Side-chain requirements of a minibinder against a DUF4926 protein

The target is a DUF4926 domain-containing protein from a Chloroflexia bacterium. Its sequence, which may represent one domain of the protein, is: MPLSEFSLVRLTTDRYVSEGVNQGAIGIILEVFDDGYIVEFSRPDGTTIAWLAVDGEDFELAPKVSATSPDRSPV

The binding site lies mostly on β-strands, where hydrophobic side chains sit among acidic ones. The starting design is a 72-residue helical minibinder: PVEALYRIIRRFAIRMRSVRSPKDMFKLVPSTLLEIQSEARRQGIDPVTLKQVLIDFLELIRAIRRAKRANQ

This is the structural model for those sequences.
């Protein structure tokens, strides 16, 4: 199934550790290609770890994400 | 310093002009992302500036994709 832009995902591989992104990292899809995705991986506090181009088989949807509060706004 | 990052993006854009296949286009994106971020670490560019450059790159990708779809 193709995933949409802004979907939350969890990295399921350790293949990107050299880029600073560990297995289990949470990311958000920023762009969808036929052959992959651009994903922004962030720490739980919202700071960006890295932007990576990943294959669809390297992550899973993150349906277990805790209820995310919009109160994260830094305004 | 940040000019090195935009030079990487410009090189990508030039290479995209000669790419006819969508698959070849997608092969250049992963390496370009890594190059931008690696060069930013080497240059000591702050995370805020790096994020601005990455956003500019994403917008360029979107513009190129839009233009290629319109020409089909």

All structures and changes in binding described here are computed predictions, not measurements.

The binder meets the target with its second and third helices. Helix 2 lays F26, V29 and L33 across target residues F33, I38 and W51. Helix 3 also covers W51, and pairs its own K51, R62 and R65 with target glutamates.

The first trial makes P30→G in the binder's helix 2, where the proline rests against target A53. Predicted binding is much stronger, and the mutation is carried forward. Glycine only grazes A53, and binder L33 loses its contact with that residue, while binder K23 gains a backbone hydrogen bond to target D35. Removing a proline from within the helix may let it settle more favorably on the site.

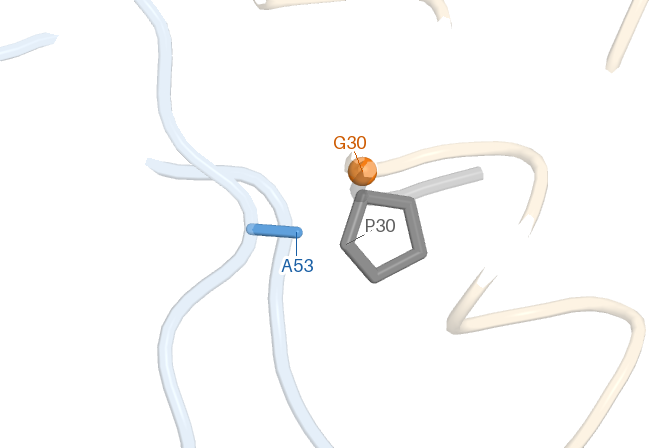
P30→G beside target A53, with the old side chain in gray, the new in orange and the target in blue. Throughout, dashed lines are the polar contacts of just the one model drawn; the text follows the consensus of the predictions, so the two can differ.

The next trial combines F26→Y and L34→I in helix 2. Binder F26 lies against target F33, D35, G36, Y37 and A53, and L34 against target E19. The pair strengthens predicted binding, giving a new best design so far. Y26 retains these contacts except Y37, and adds hydrogen bonds to the backbone of target V54 and D55 and to the D55 side chain; I34 still touches E19. The new hydroxyl is the likelier source of the gain, although neither mutation is tested alone.

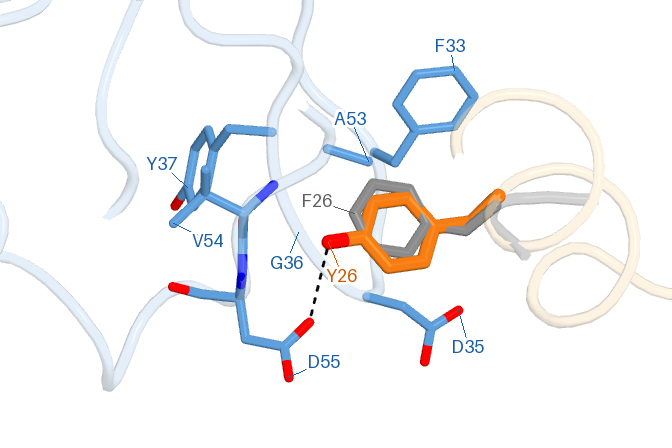
F26→Y among target F33, D35, G36, Y37, A53, V54 and D55.

In helix 3, I55→M replaces an isoleucine that leans on target W51. Predicted binding is essentially unchanged, so I55 stays. Methionine touches the same ring, suggesting that either hydrophobic side chain can serve.

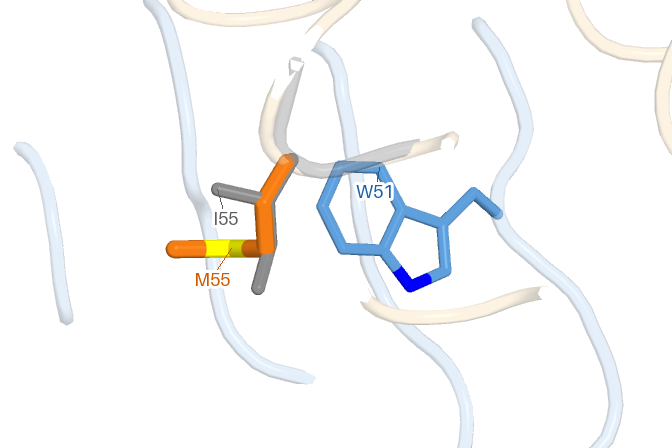
I55→M beside target W51.

P22→G alters a helix 2 proline that only brushes target D34 and D35. There is no clear change in predicted binding, and the proline is retained. Glycine stays marginally in touch with D35, while binder V29 loses contact with target F33. This peripheral position appears to contribute little.

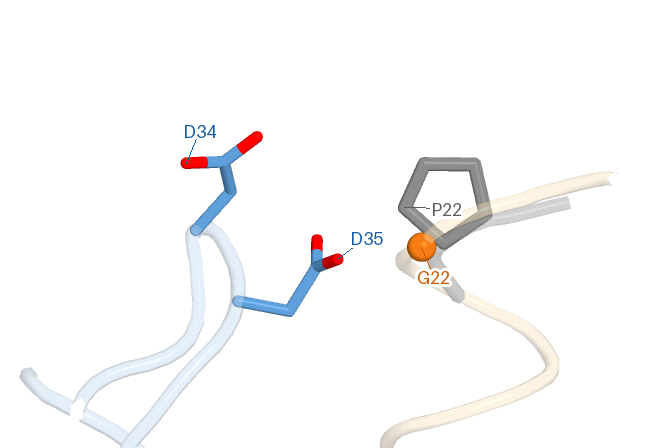
P22→G near target D34 and D35.

L58→F and R62→H are then made together in helix 3. Binder L58 contacts target L30, E31 and W51, while R62 forms salt bridges with target E5 and E31 and a hydrogen bond to the L30 backbone. Predicted binding is much weaker, and both are discarded. F58 keeps the leucine's partners, but H62 contacts only E31, with a hydrogen bond in place of the salt bridges. Elsewhere, binder I55 leaves W51, and Y26 trades its bond to the target D55 side chain for one to the Y37 backbone. A short, mostly neutral histidine is probably a poor substitute for arginine, but this trial cannot apportion the loss.

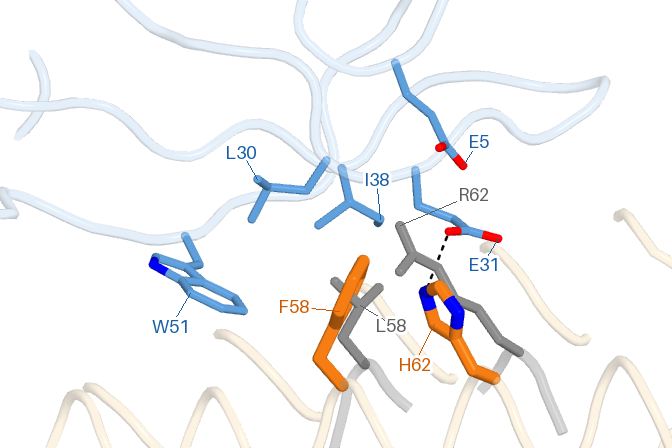
L58→F and R62→H with target E5, L30, E31, I38 and W51.

K51→R exchanges the helix 3 lysine that forms a salt bridge with target E40. The variant is predicted to bind about as well as the best design so far and is not adopted. Arginine preserves the bridge, so either positive side chain seems adequate.

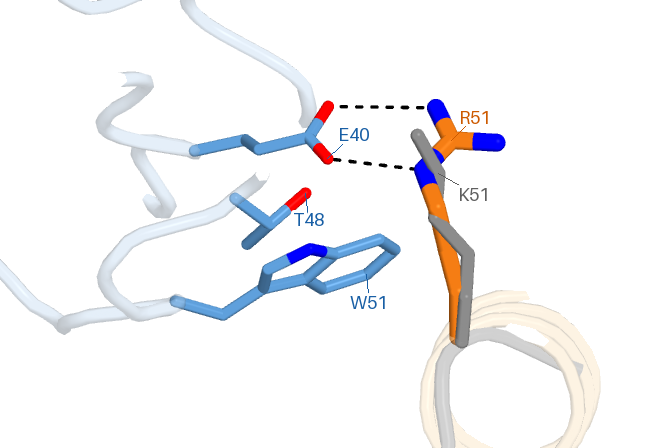
K51→R with target E40, T48 and W51.

At the binder's N-terminus, P1→S changes a loop residue with no persistent target contact. Predicted binding becomes stronger, and the serine joins the best design so far. It makes no lasting contact either, so the interface contacts do not explain the gain.

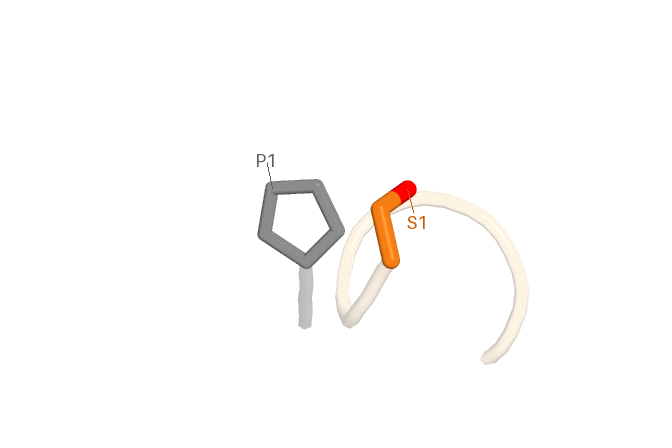
P1→S, with no target residue close enough to be drawn.

Another trial pairs L33→K with Q37→E in helix 2. Binder L33 sits on target I38, W51 and L52, while Q37 touches target A50 and W51 and hydrogen-bonds to the W51 backbone. The result is much weaker predicted binding, and the pair is dropped. The variant cannot be placed reliably on the target, so its contacts are unknown. Plausibly, lysine brings charge into a hydrophobic patch, while glutamate loses the amide's hydrogen-bond donor and faces an acidic surface.

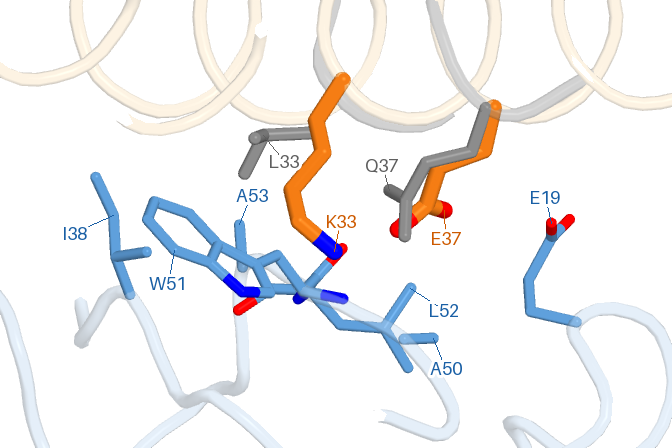
L33→K and Q37→E, superimposed on the earlier design's pose, with target E19, I38, A50, W51, L52 and A53.

K51→L returns to the binder lysine, which in the best design so far bridges to target E40 and also touches W51. Predicted binding weakens, and lysine stays. Leucine keeps the W51 contact but cannot pair with E40, which suggests that the charge matters here.

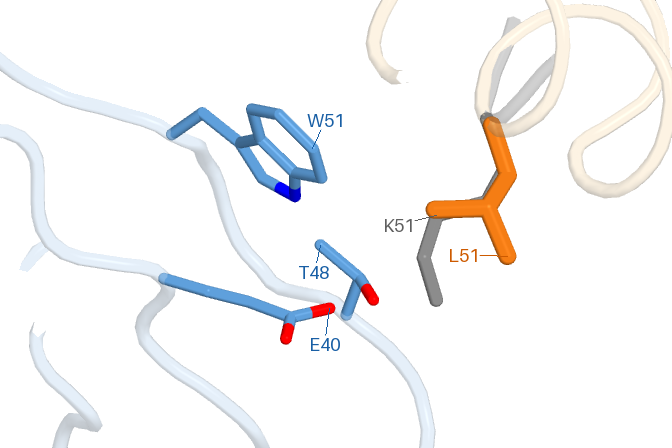
K51→L with target E40, T48 and W51.

Further along helix 3, R65→P replaces an arginine that forms a salt bridge with target E31, hydrogen-bonds to the V32 backbone and lies against F33. The variant has weaker predicted binding and is set aside. Proline holds none of these contacts, and it may also disturb the helix.

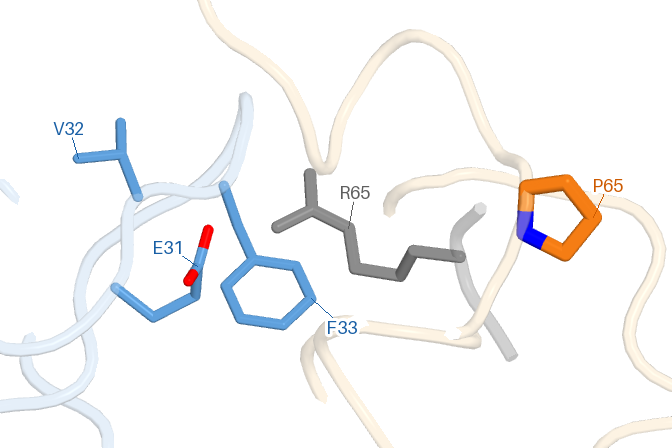
R65→P with target E31, V32 and F33.

K51→P again replaces the binder's link to target E40 and W51. Predicted binding is much weaker, so the mutation is not kept. Proline makes no consistent target contact. Losing the packing as well as the salt bridge, perhaps with helix strain, would explain a larger penalty than leucine's.

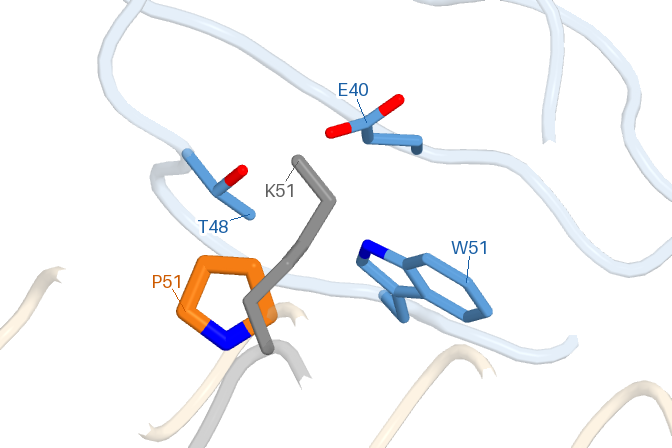
K51→P with target E40, T48 and W51.

R65→D substitutes the binder arginine that engages target E31, V32 and F33. This greatly weakens predicted binding, and R65 remains. Like proline, aspartate has no stable contact with the target. Its greater cost may reflect repulsion from E31 and neighboring acidic residues.

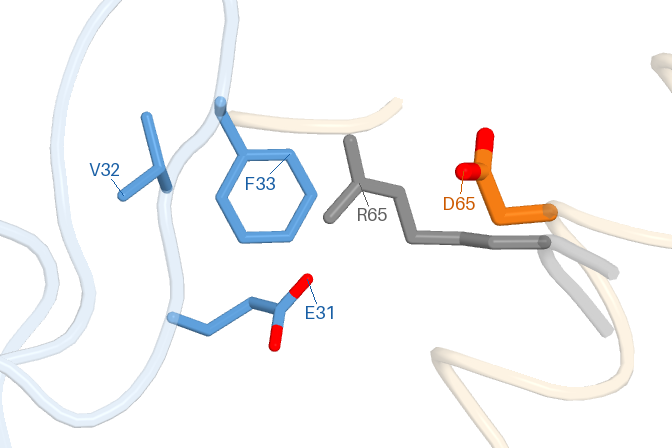
R65→D with target E31, V32 and F33.

L33→V and L54→Y change both interface helices at once. Binder L33 covers target I38, W51 and L52, and binder L54 also meets W51. Predicted binding falls far below that of the best design so far, which is retained. No dependable arrangement of the complex emerges. Valine may be too short for its patch, or tyrosine too bulky beside W51, but the effects cannot be separated.

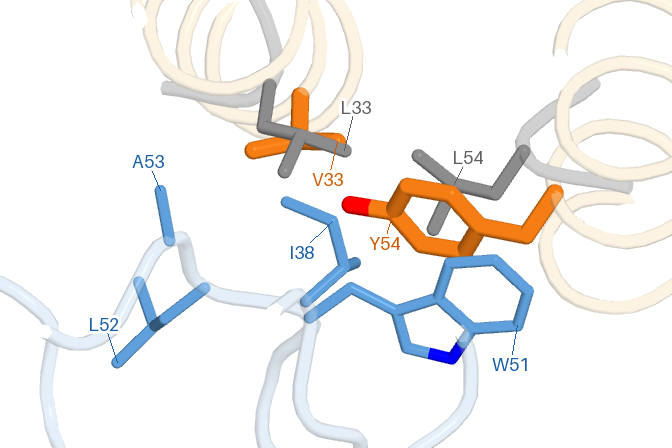
L33→V and L54→Y with target I38, W51, L52 and A53.

In helix 2, Y26→E replaces the tyrosine that lies on target F33, D35, G36 and A53 and hydrogen-bonds to V54 and D55. Much weaker predicted binding follows, and tyrosine is kept. The modelled complex is too uncertain to assign contacts. Glutamate removes the aromatic ring and would probably be repelled by D35 and D55.

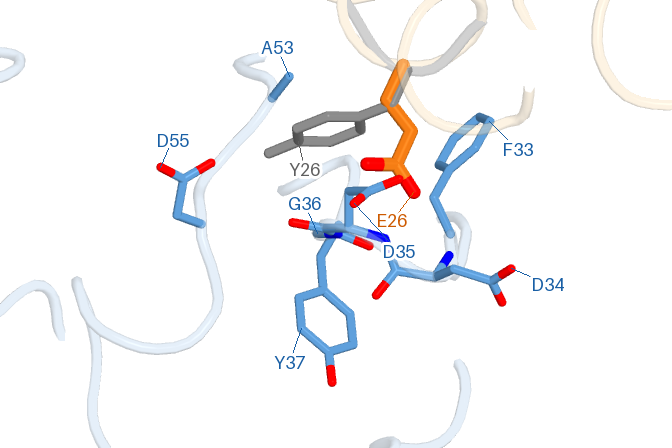
Y26→E, superimposed on the earlier design's pose, with target F33, D34, D35, G36, Y37, A53 and D55.

L58→F is next made alone, at a binder leucine now touching target E31 and W51. Predicted binding is much weaker, and the mutation is rejected. Phenylalanine keeps both contacts and adds target L30, but binder Y26 loses its hydrogen bond to the D55 backbone. The larger ring may shift the binder on the site. Since this mutation is so costly by itself, the earlier loss with the pair cannot be assigned to R62→H.

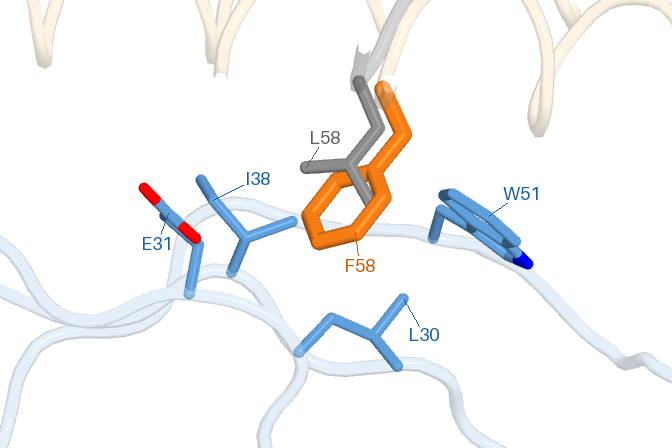
L58→F with target L30, E31, I38 and W51.

L54→H changes another helix 3 leucine resting on target W51. Binding is predicted to be weaker, and leucine stays. Histidine still touches W51, but binder Q37 loses its packing and hydrogen bond there, bonding instead to the backbone of target I49, and binder V29 leaves target F33. The more polar ring seems to disturb how helix 2 sits.

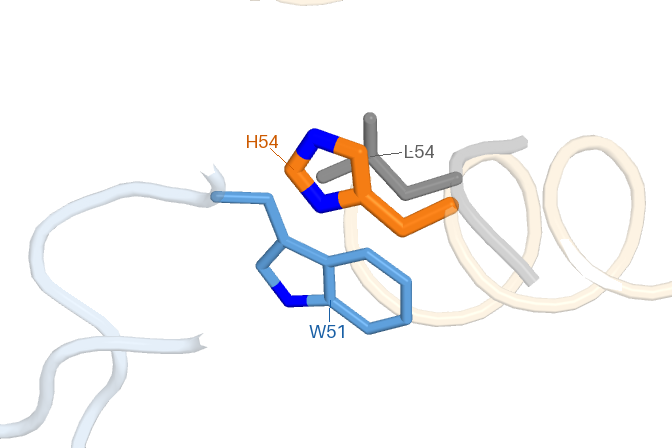
L54→H beside target W51.

The best design overall carries P1→S, F26→Y, P30→G and L34→I. Its interface is modelled with confidence, and its predicted binding is much stronger than that of the starting design. Its sequence is: SVEALYRIIRRFAIRMRSVRSPKDMYKLVGSTLIEIQSEARRQGIDPVTLKQVLIDFLELIRAIRRAKRANQ

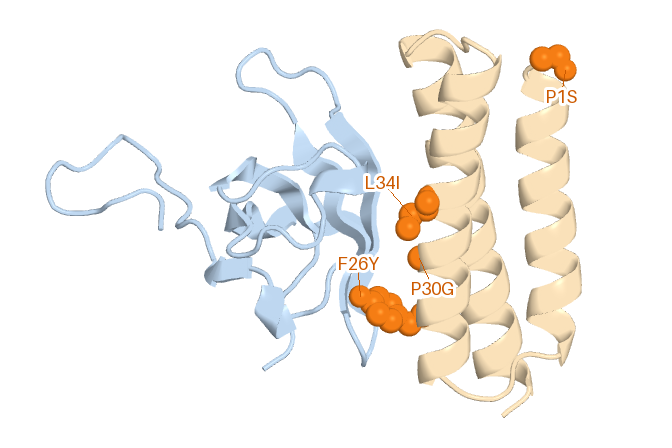
The final complex, with the target in pale blue, the binder in pale orange and side chains that differ from the start as orange spheres.

The predictions favor a binder that covers target I38 and W51 with aliphatic side chains: leucines at 33, 54 and 58, and isoleucine or methionine at 55, with Q37 bonding to the W51 backbone. In helix 2 they favor glycine over proline at 30, and probably tyrosine at 26, whose ring meets target F33 while its hydroxyl reaches V54 and D55. Around this core they favor positive charge: lysine or arginine at 51 for target E40, and arginine at 65 for E31. Binder R62 bridges E5 and E31, though its contribution is not isolated. The changes they disfavor are proline at 51 or 65, loss of charge at 51, acidic residues at 26 or 65, phenylalanine at 58, histidine at 54, and both paired changes that remove L33.